Student: The target is an exo-alpha-sialidase from Actinomycetota, possibly just one domain: MVPEPPVLSLPRLVAAASSGSTVVAVLALRPPLAVSHDAGLTWRESGRGLPAGRAVAIADDDPDTILYAARNRLYLSRDGGRFWQAVAVELPEIEAVALIG

The starting binder is: DSGRKEYYAYVFLAQPLSDEKYAKIREFAKSLNTKDEKEAERLLAEFQKENGLEDVPMNLLPDKDGYMRLYLGPQIKIPLN

Predicted starting complex, target first:
């Protein structure tokens, strides 16, 4: 049995990740992120001031830990997307990210 | 310090590939339907050989449900603090 990916009714959806009932969506909008803590029923903005991106990951066992990639930049939240810090690395263009604990 | 969990970011870098190759890779990735790492490795190797993609870095990691998922591109591992 192969589960169907969830269908998210969000404007300009680019990517999404989930962990438990937390869903983080990357949108082609400003701000570029939206977060739900009720499995996609309600959403709040996240990532004000962050650039547009295409990749996001959430830790499997800690939905407060979220990694967001925008072009060649990484951003980390440890509080479910309320605050974001830039990860101080120099990278070429990023295709995808995953979190491993 | 006790009980603190450390995470690593796996970052997969973009590559210049033709639209045709990207489409084939996406279709292969959608077709993966196994929790068996050895089976996924065999299927990936066959796909790469049949399509001339042996030199294109591709990675397999399990998702949270144990299904093997494909990540395209060279991998960098970054510790998060």
């Amino acid at each position: 049995m192969v589960p169907e990916p969830p269908v998210l009714s969000l404007p300009r959806l680019v990517a999404a990740a989930s962990s438990g009932s937390t869903v983080v969506a990357v949108l082609a909008l400003r701000p570029p992120l939206a977060v739900s803590h009720d499995a996609g029923l309600t959403w709040r903005e996240s990532g004000r001031g962050l650039p547009a991106g295409r990749a996001v990951a959430i830790a499997d066992d800690d939905p407060d830990t979220i990694l967001y990639a925008a072009r060649n930049r990484l951003y980390l939240s440890r509080d479910g997307g309320r605050f974001w810090q830039a990860v101080a690395v120099e990278l070429p263009e990023i295709e995808a990210v995953a979190l491993i604990g | 310090d006790s009980g603190r969990k450390e995470y690593y970011a796996y970052v997969f870098l973009a590559q210049p590939l033709s639209d045709e190759k990207y489409a084939k890779i996406r279709e292969f990735a959608k077709s993966l339907n196994t929790k068996d790492e050895k089976e996924a490795e065999r299927l990936l190797a066959e796909f790469q050989k049949e399509n001339g993609l042996e030199d294109v870095p591709m990675n397999l990691l399990p998702d949270k449900d144990g299904y093997m998922r494909l990540y395209l591109g060279p991998q960098i591992k970054i510790p998060l603090n």

Tutor: Every structure and binding outcome here is computed, not measured.

Student: Binder Y67 makes no steady contact, while I78 rests on target V89 and L91. Is binding impaired by Y67W/I78L?

Tutor: Yes, severely, in the prediction. W67 makes no steady contact either. L78 moves to target L67, L76 and V87, and binder L80 loses those last two. Leucine's different branching may disturb the packing, though either edit could be responsible.

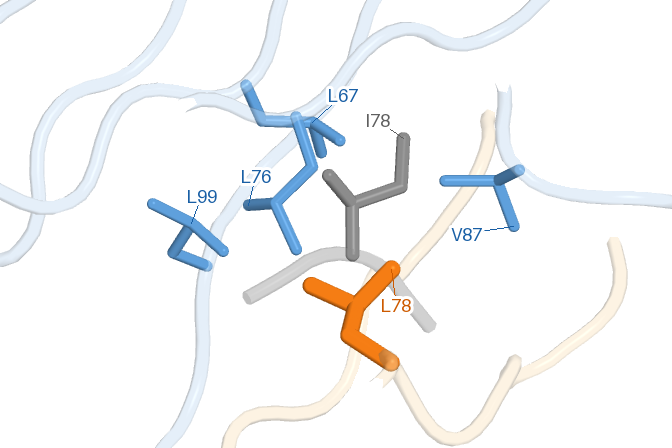
I78L near target L67, L76 and V87, with the old binder overlaid on the new pose, old side chain gray, new orange and target residues blue. Throughout, dashed lines are the polar contacts of just the one model drawn; the discussion ignores those that don't recur across predictions.

Student: Binder Y7 touches target A59, T65 and G101 and hydrogen-bonds to D61; V11 contacts L74 and I94. Would you expect Y7H/V11I to help engagement?

Tutor: No, it should hinder it. H7 keeps only A59 and D61. I11 adds target V97, but binder A9, I78 and L80 each lose a hydrophobic contact, perhaps because the extra bulk displaces them.

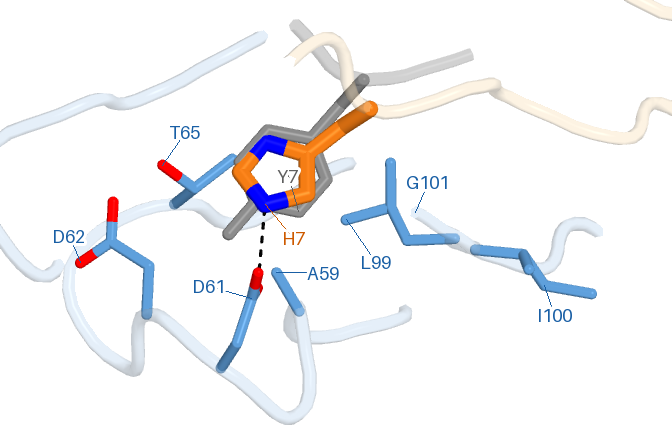
Y7H near target A59, D61, T65 and G101.

Student: Binder L13 lies against target P92. For Y7E/L13I, which way does binding move?

Tutor: Upward: predicted binding improves, making this the running best. E7 trades tyrosine's contacts for a salt bridge with target R78. I13 keeps P92, and its beta-branching suits the binder's first strand, whose backbone pairs with the target's. Either edit could help.

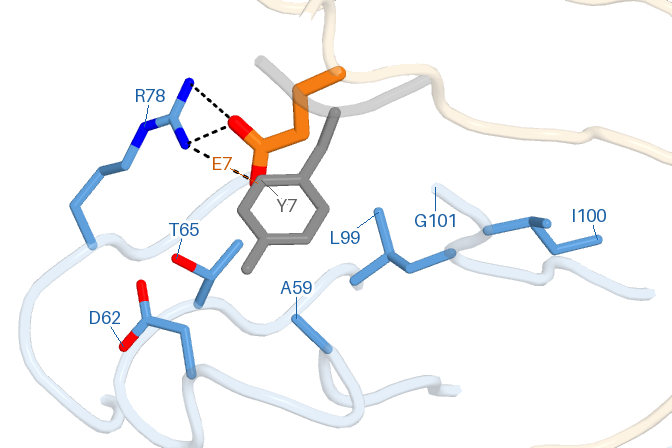
Y7E near target A59, T65 and R78.

Student: Binder F12 pairs its backbone with target E95 and A96 and packs on A96; L72 grazes E95. Is F12I/L72T worth it?

Tutor: Probably not; predicted binding falls steeply, with no reliable pose. The ring may be needed to cover the paired strands, but the edits aren't separated.

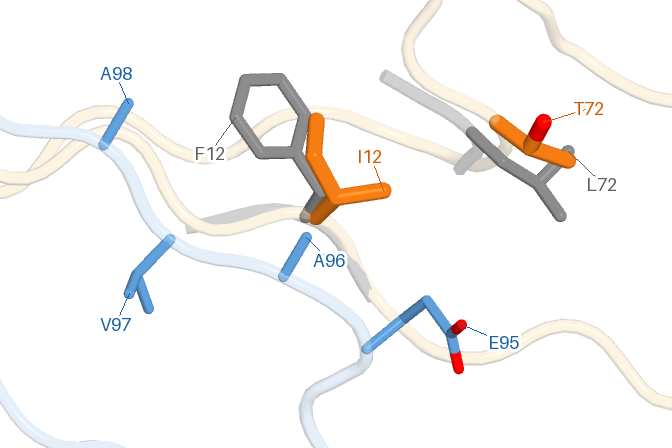
F12I/L72T near target E95, A96 and V97.

Student: Binder Y10 pairs its backbone with target A98 and touches A98 and I100. Is binding preserved, improved or reduced following Y10R?

Tutor: Improved, by prediction, so Y10R joins the running best. R10 keeps those contacts, and binder L72 settles against target E95. Arginine's long stem can pack while its charge may suit this acidic target, but no new salt bridge explains the gain.

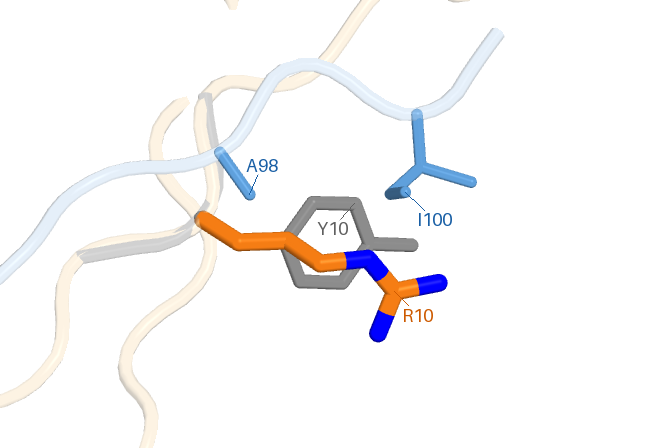
Y10R beside target A98 and I100.

Student: Binder I13 touches target P92, and L72 touches E95. Is binding impaired by I13T/L72G?

Tutor: Yes, the predicted loss is large. T13 still reaches P92, but G72 has no steady contact, and binder Y22 loses a hydrogen bond to E95. Both edits remove hydrophobic bulk, and glycine may also loosen its strand.

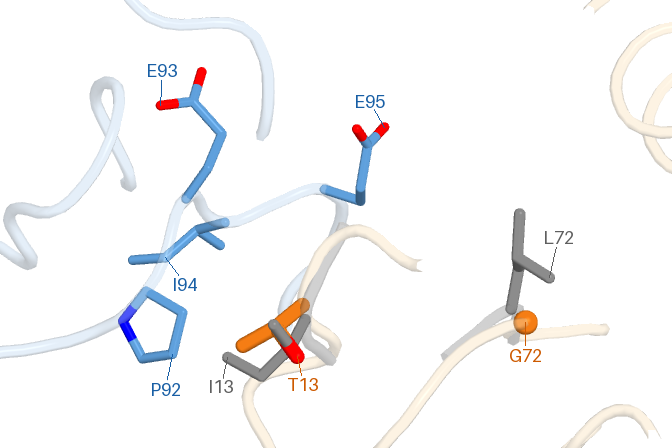
I13T/L72G near target P92 and E95.

Student: Binder R4 has no steady partner, and E7 bridges to target R78. Would you expect R4A/E7Q to help?

Tutor: No, it should hinder engagement. A4 remains unengaged, and Q7 holds R78 by only a hydrogen bond. Losing the charge pair is a plausible cause, though R4A may contribute.

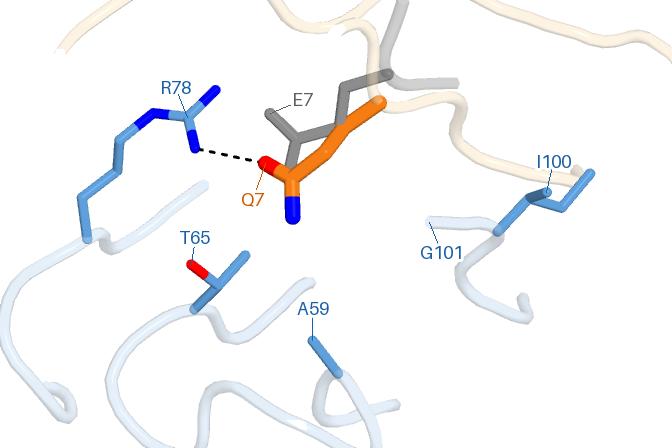
E7Q near target T65 and R78.

Student: Binder A14 makes a backbone hydrogen bond to target E93 and touches E93 and E95. Does A14K shift binding either way?

Tutor: No directional change is predicted. K14 keeps the backbone bond and gains a salt bridge with E93, but loses E95. Solvent-exposed charge pairs often add little. The running best keeps alanine.

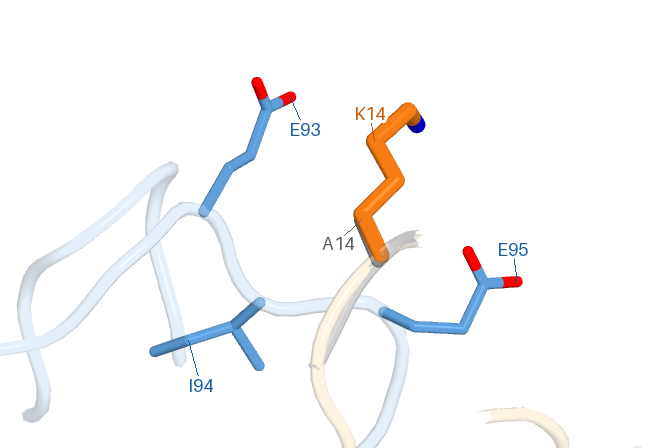
A14K beside target E93 and E95.

Student: I'm thinking about F12I/A14T, at the binder residues pairing with target E93, E95 and A96. Worth it?

Tutor: Probably not; a large drop is predicted, and no convincing complex emerges. Both variants carrying F12I behave this way, which casts suspicion on it without isolating it.

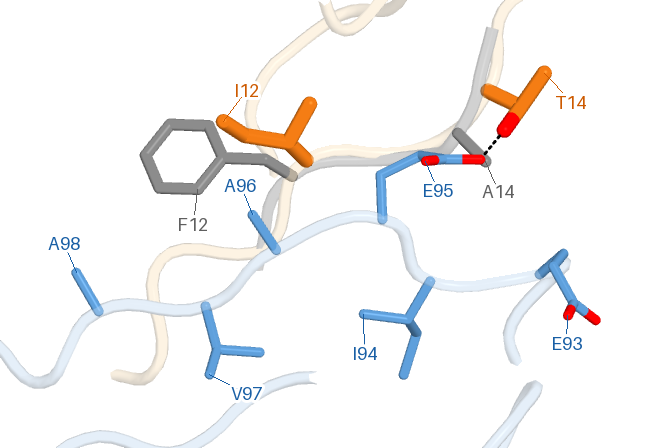
F12I/A14T near target E93, E95 and A96.

Student: Binder I13 contacts target P92, and L80 contacts target L76. Is binding preserved, improved or reduced following I13P/L80E?

Tutor: Greatly reduced in the model, with no dependable pose. Proline lacks a backbone NH and can distort a strand, while glutamate puts charge against a hydrophobic patch. Either could suffice.

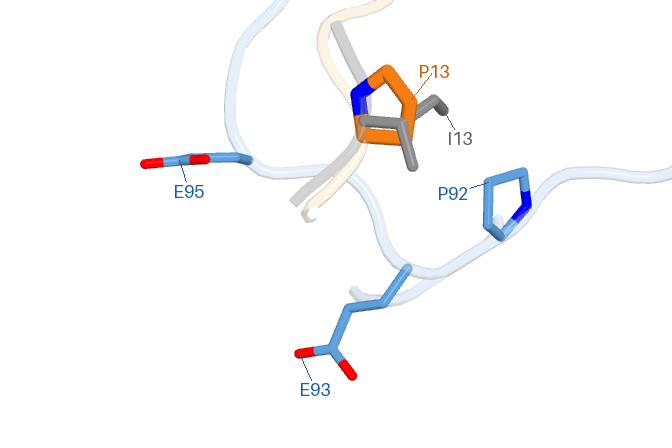
I13P near target P92, E93 and E95.

Student: Binder Y22, in the helix, hydrogen-bonds to and touches target E95; I76 only brushes L91. Is binding impaired by Y22R/I76W?

Tutor: Not at all; it's predicted to be enhanced, and this becomes the running best. R22 forms a salt bridge with E95, W76 covers target L91 and P92, and binder I78 gains target L74. Charge pairing and fuller hydrophobic coverage may both contribute.

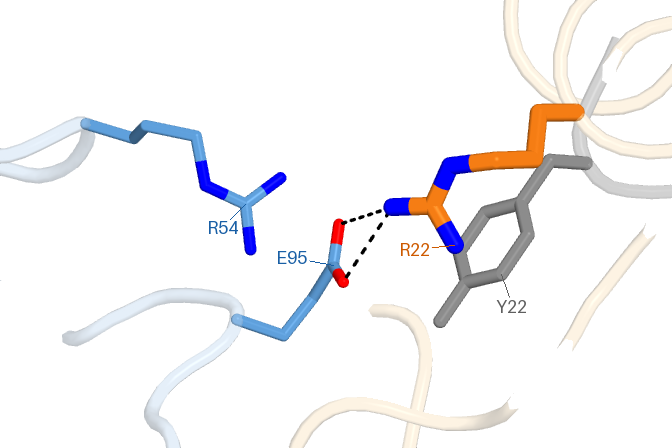
Y22R near target R54 and E95.

Student: Binder Y8 skims target L99 and I100, and A14 sits against E93 and E95. Would you expect Y8N/A14K to help?

Tutor: No, it should hinder engagement badly; the complex cannot be placed with confidence. A14K alone was neutral earlier, pointing to Y8N. Asparagine favors strands less than tyrosine does and may unsettle the pairing.

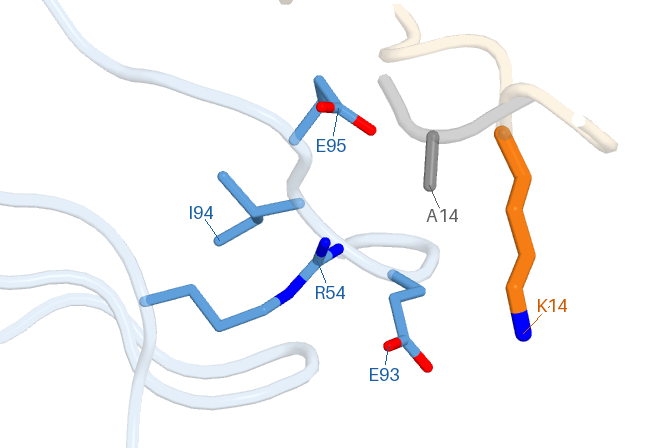
A14K near target E93 and E95, with the variant overlaid on the earlier design's pose.

Student: Besides its backbone pairing, binder F12 now touches target A96 and V97. Which direction does F12Q take binding?

Tutor: Sharply downward, by prediction. Q12 keeps the pairing and adds a hydrogen bond to E95, but loses V97, while binder R10 and Y71 lose their packing on target A98. This lone edit suggests a polar bond cannot replace the ring's packing.

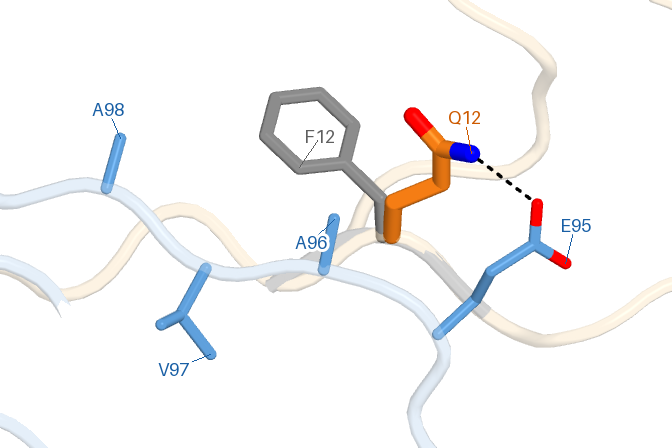
F12Q near target E95, A96 and V97.

Student: Binder V11 nestles against target L74 and I94. Is V11N worth it?

Tutor: Probably not; predicted binding falls heavily, leaving no trustworthy pose. Asparagine is similar in size, but would likely bury a polar amide among hydrophobic side chains.

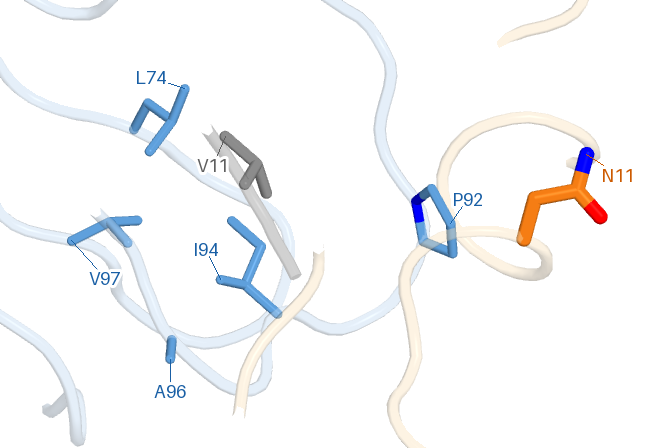
V11N near target L74 and I94, with the variant overlaid on the earlier design's pose.

Student: Binder E7 bridges to target R78, and Q75 has no steady contact. Is binding preserved, improved or reduced following E7R/Q75E?

Tutor: Preserved, the prediction says, so the running best stays. R7 bridges to target D61 instead, and E75 remains unengaged. With both charges within reach, this loop position seems to accept either sign, consistent with the decline in the neutral Q7 variant.

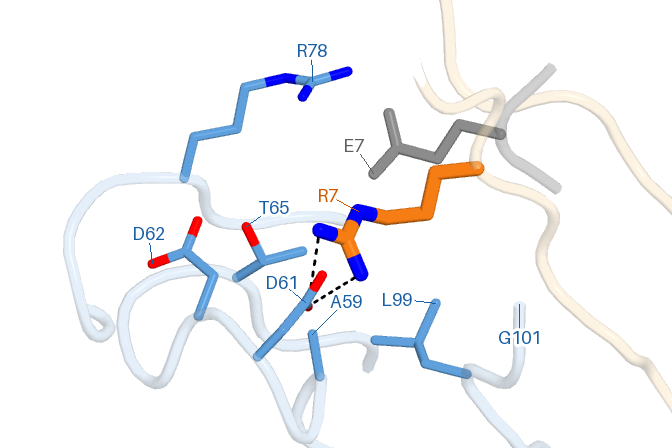
E7R near target D61 and R78.

Student: Binder I13 touches target P92, and I78 touches L74, V89 and L91. Is binding impaired by I13M/I78F?

Tutor: Yes, greatly, in the model. M13 adds L91, but F78 keeps only V89, and binder W76 loses P92. The larger side chains may crowd this patch. Both variants replacing I78 fare poorly, though each carries another edit.

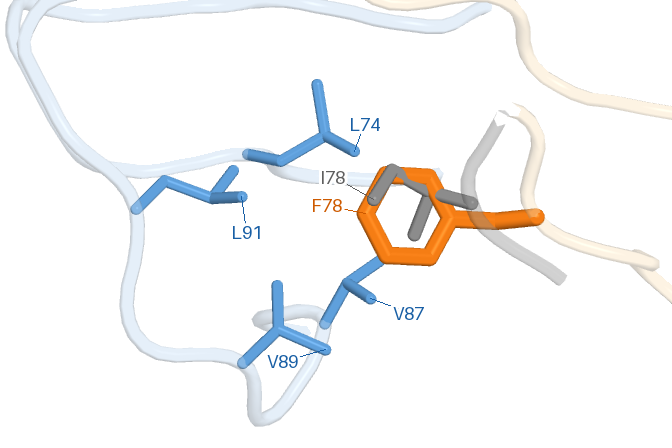
I78F near target L74, V89 and L91.

Student: Binder Y8 lightly touches target L99 and I100, and F12 covers A96 and V97. Would you expect Y8Q/F12Y to help?

Tutor: No, it should hinder engagement. Q8 makes a backbone hydrogen bond to I100, but Y12 loses V97, and binder I78 loses L74 and L91. Keeping a ring may explain why the decline is milder than with F12Q, although Y8Q complicates the comparison.

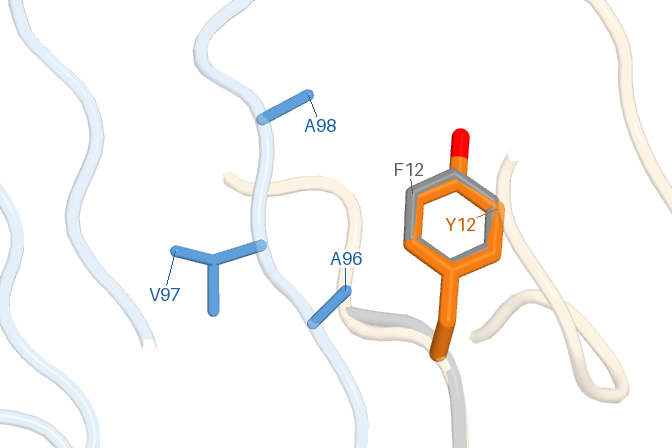
F12Y near target A96, V97 and A98.

Student: Binder A14 still contacts target E93 and E95. With R22 and W76 present, which way does A14K alone move binding?

Tutor: Neither way, by prediction. K14 bridges to E93 and this time keeps E95, yet brings no gain, again suggesting that this charge pair is worth little. Alanine stays.

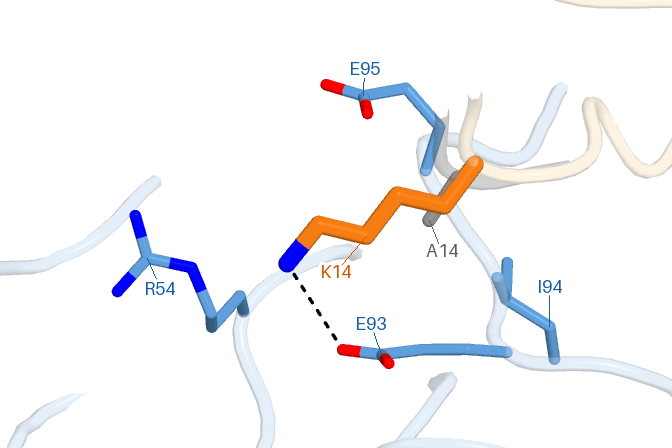
A14K near target E93, I94 and E95.

Student: Which design is best overall, and what does this target want?

Tutor: The best carries Y7E/Y10R/L13I/Y22R/I76W, with a confidently modelled interface and far better predicted binding than the start: DSGRKEEYARVFIAQPLSDEKRAKIREFAKSLNTKDEKEAERLLAEFQKENGLEDVPMNLLPDKDGYMRLYLGPQWKIPLN

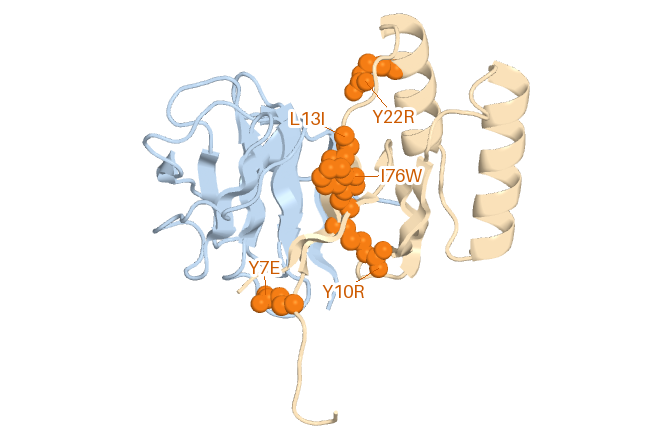
The final complex, target pale blue and binder pale orange, with side chains that differ from the start as orange spheres.

Tutor: The predictions favor backbone pairing from binder positions 10, 12 and 14 to target A98, A96, E95 and E93, supported by well-fitted hydrophobic side chains. That means valine at 11 against target L74 and I94, phenylalanine at 12 over A96 and V97, and isoleucine at 13 against P92. Binder W76, I78 and L80 extend the cover across target L74, L76, V89, L91 and P92.

Around this core, they favor arginine at binder 10, arginine at 22 facing target E95, and a charge at 7 that reaches target R78 or D61. Position 14 takes alanine or lysine equally well.

They disfavor polar replacements at binder 11 and 12. Judging from combined edits, they also argue against threonine or proline at 13, reshaping I78, and giving up Y8, L72 or L80. An added hydrogen bond or salt bridge is unlikely to repay lost core packing.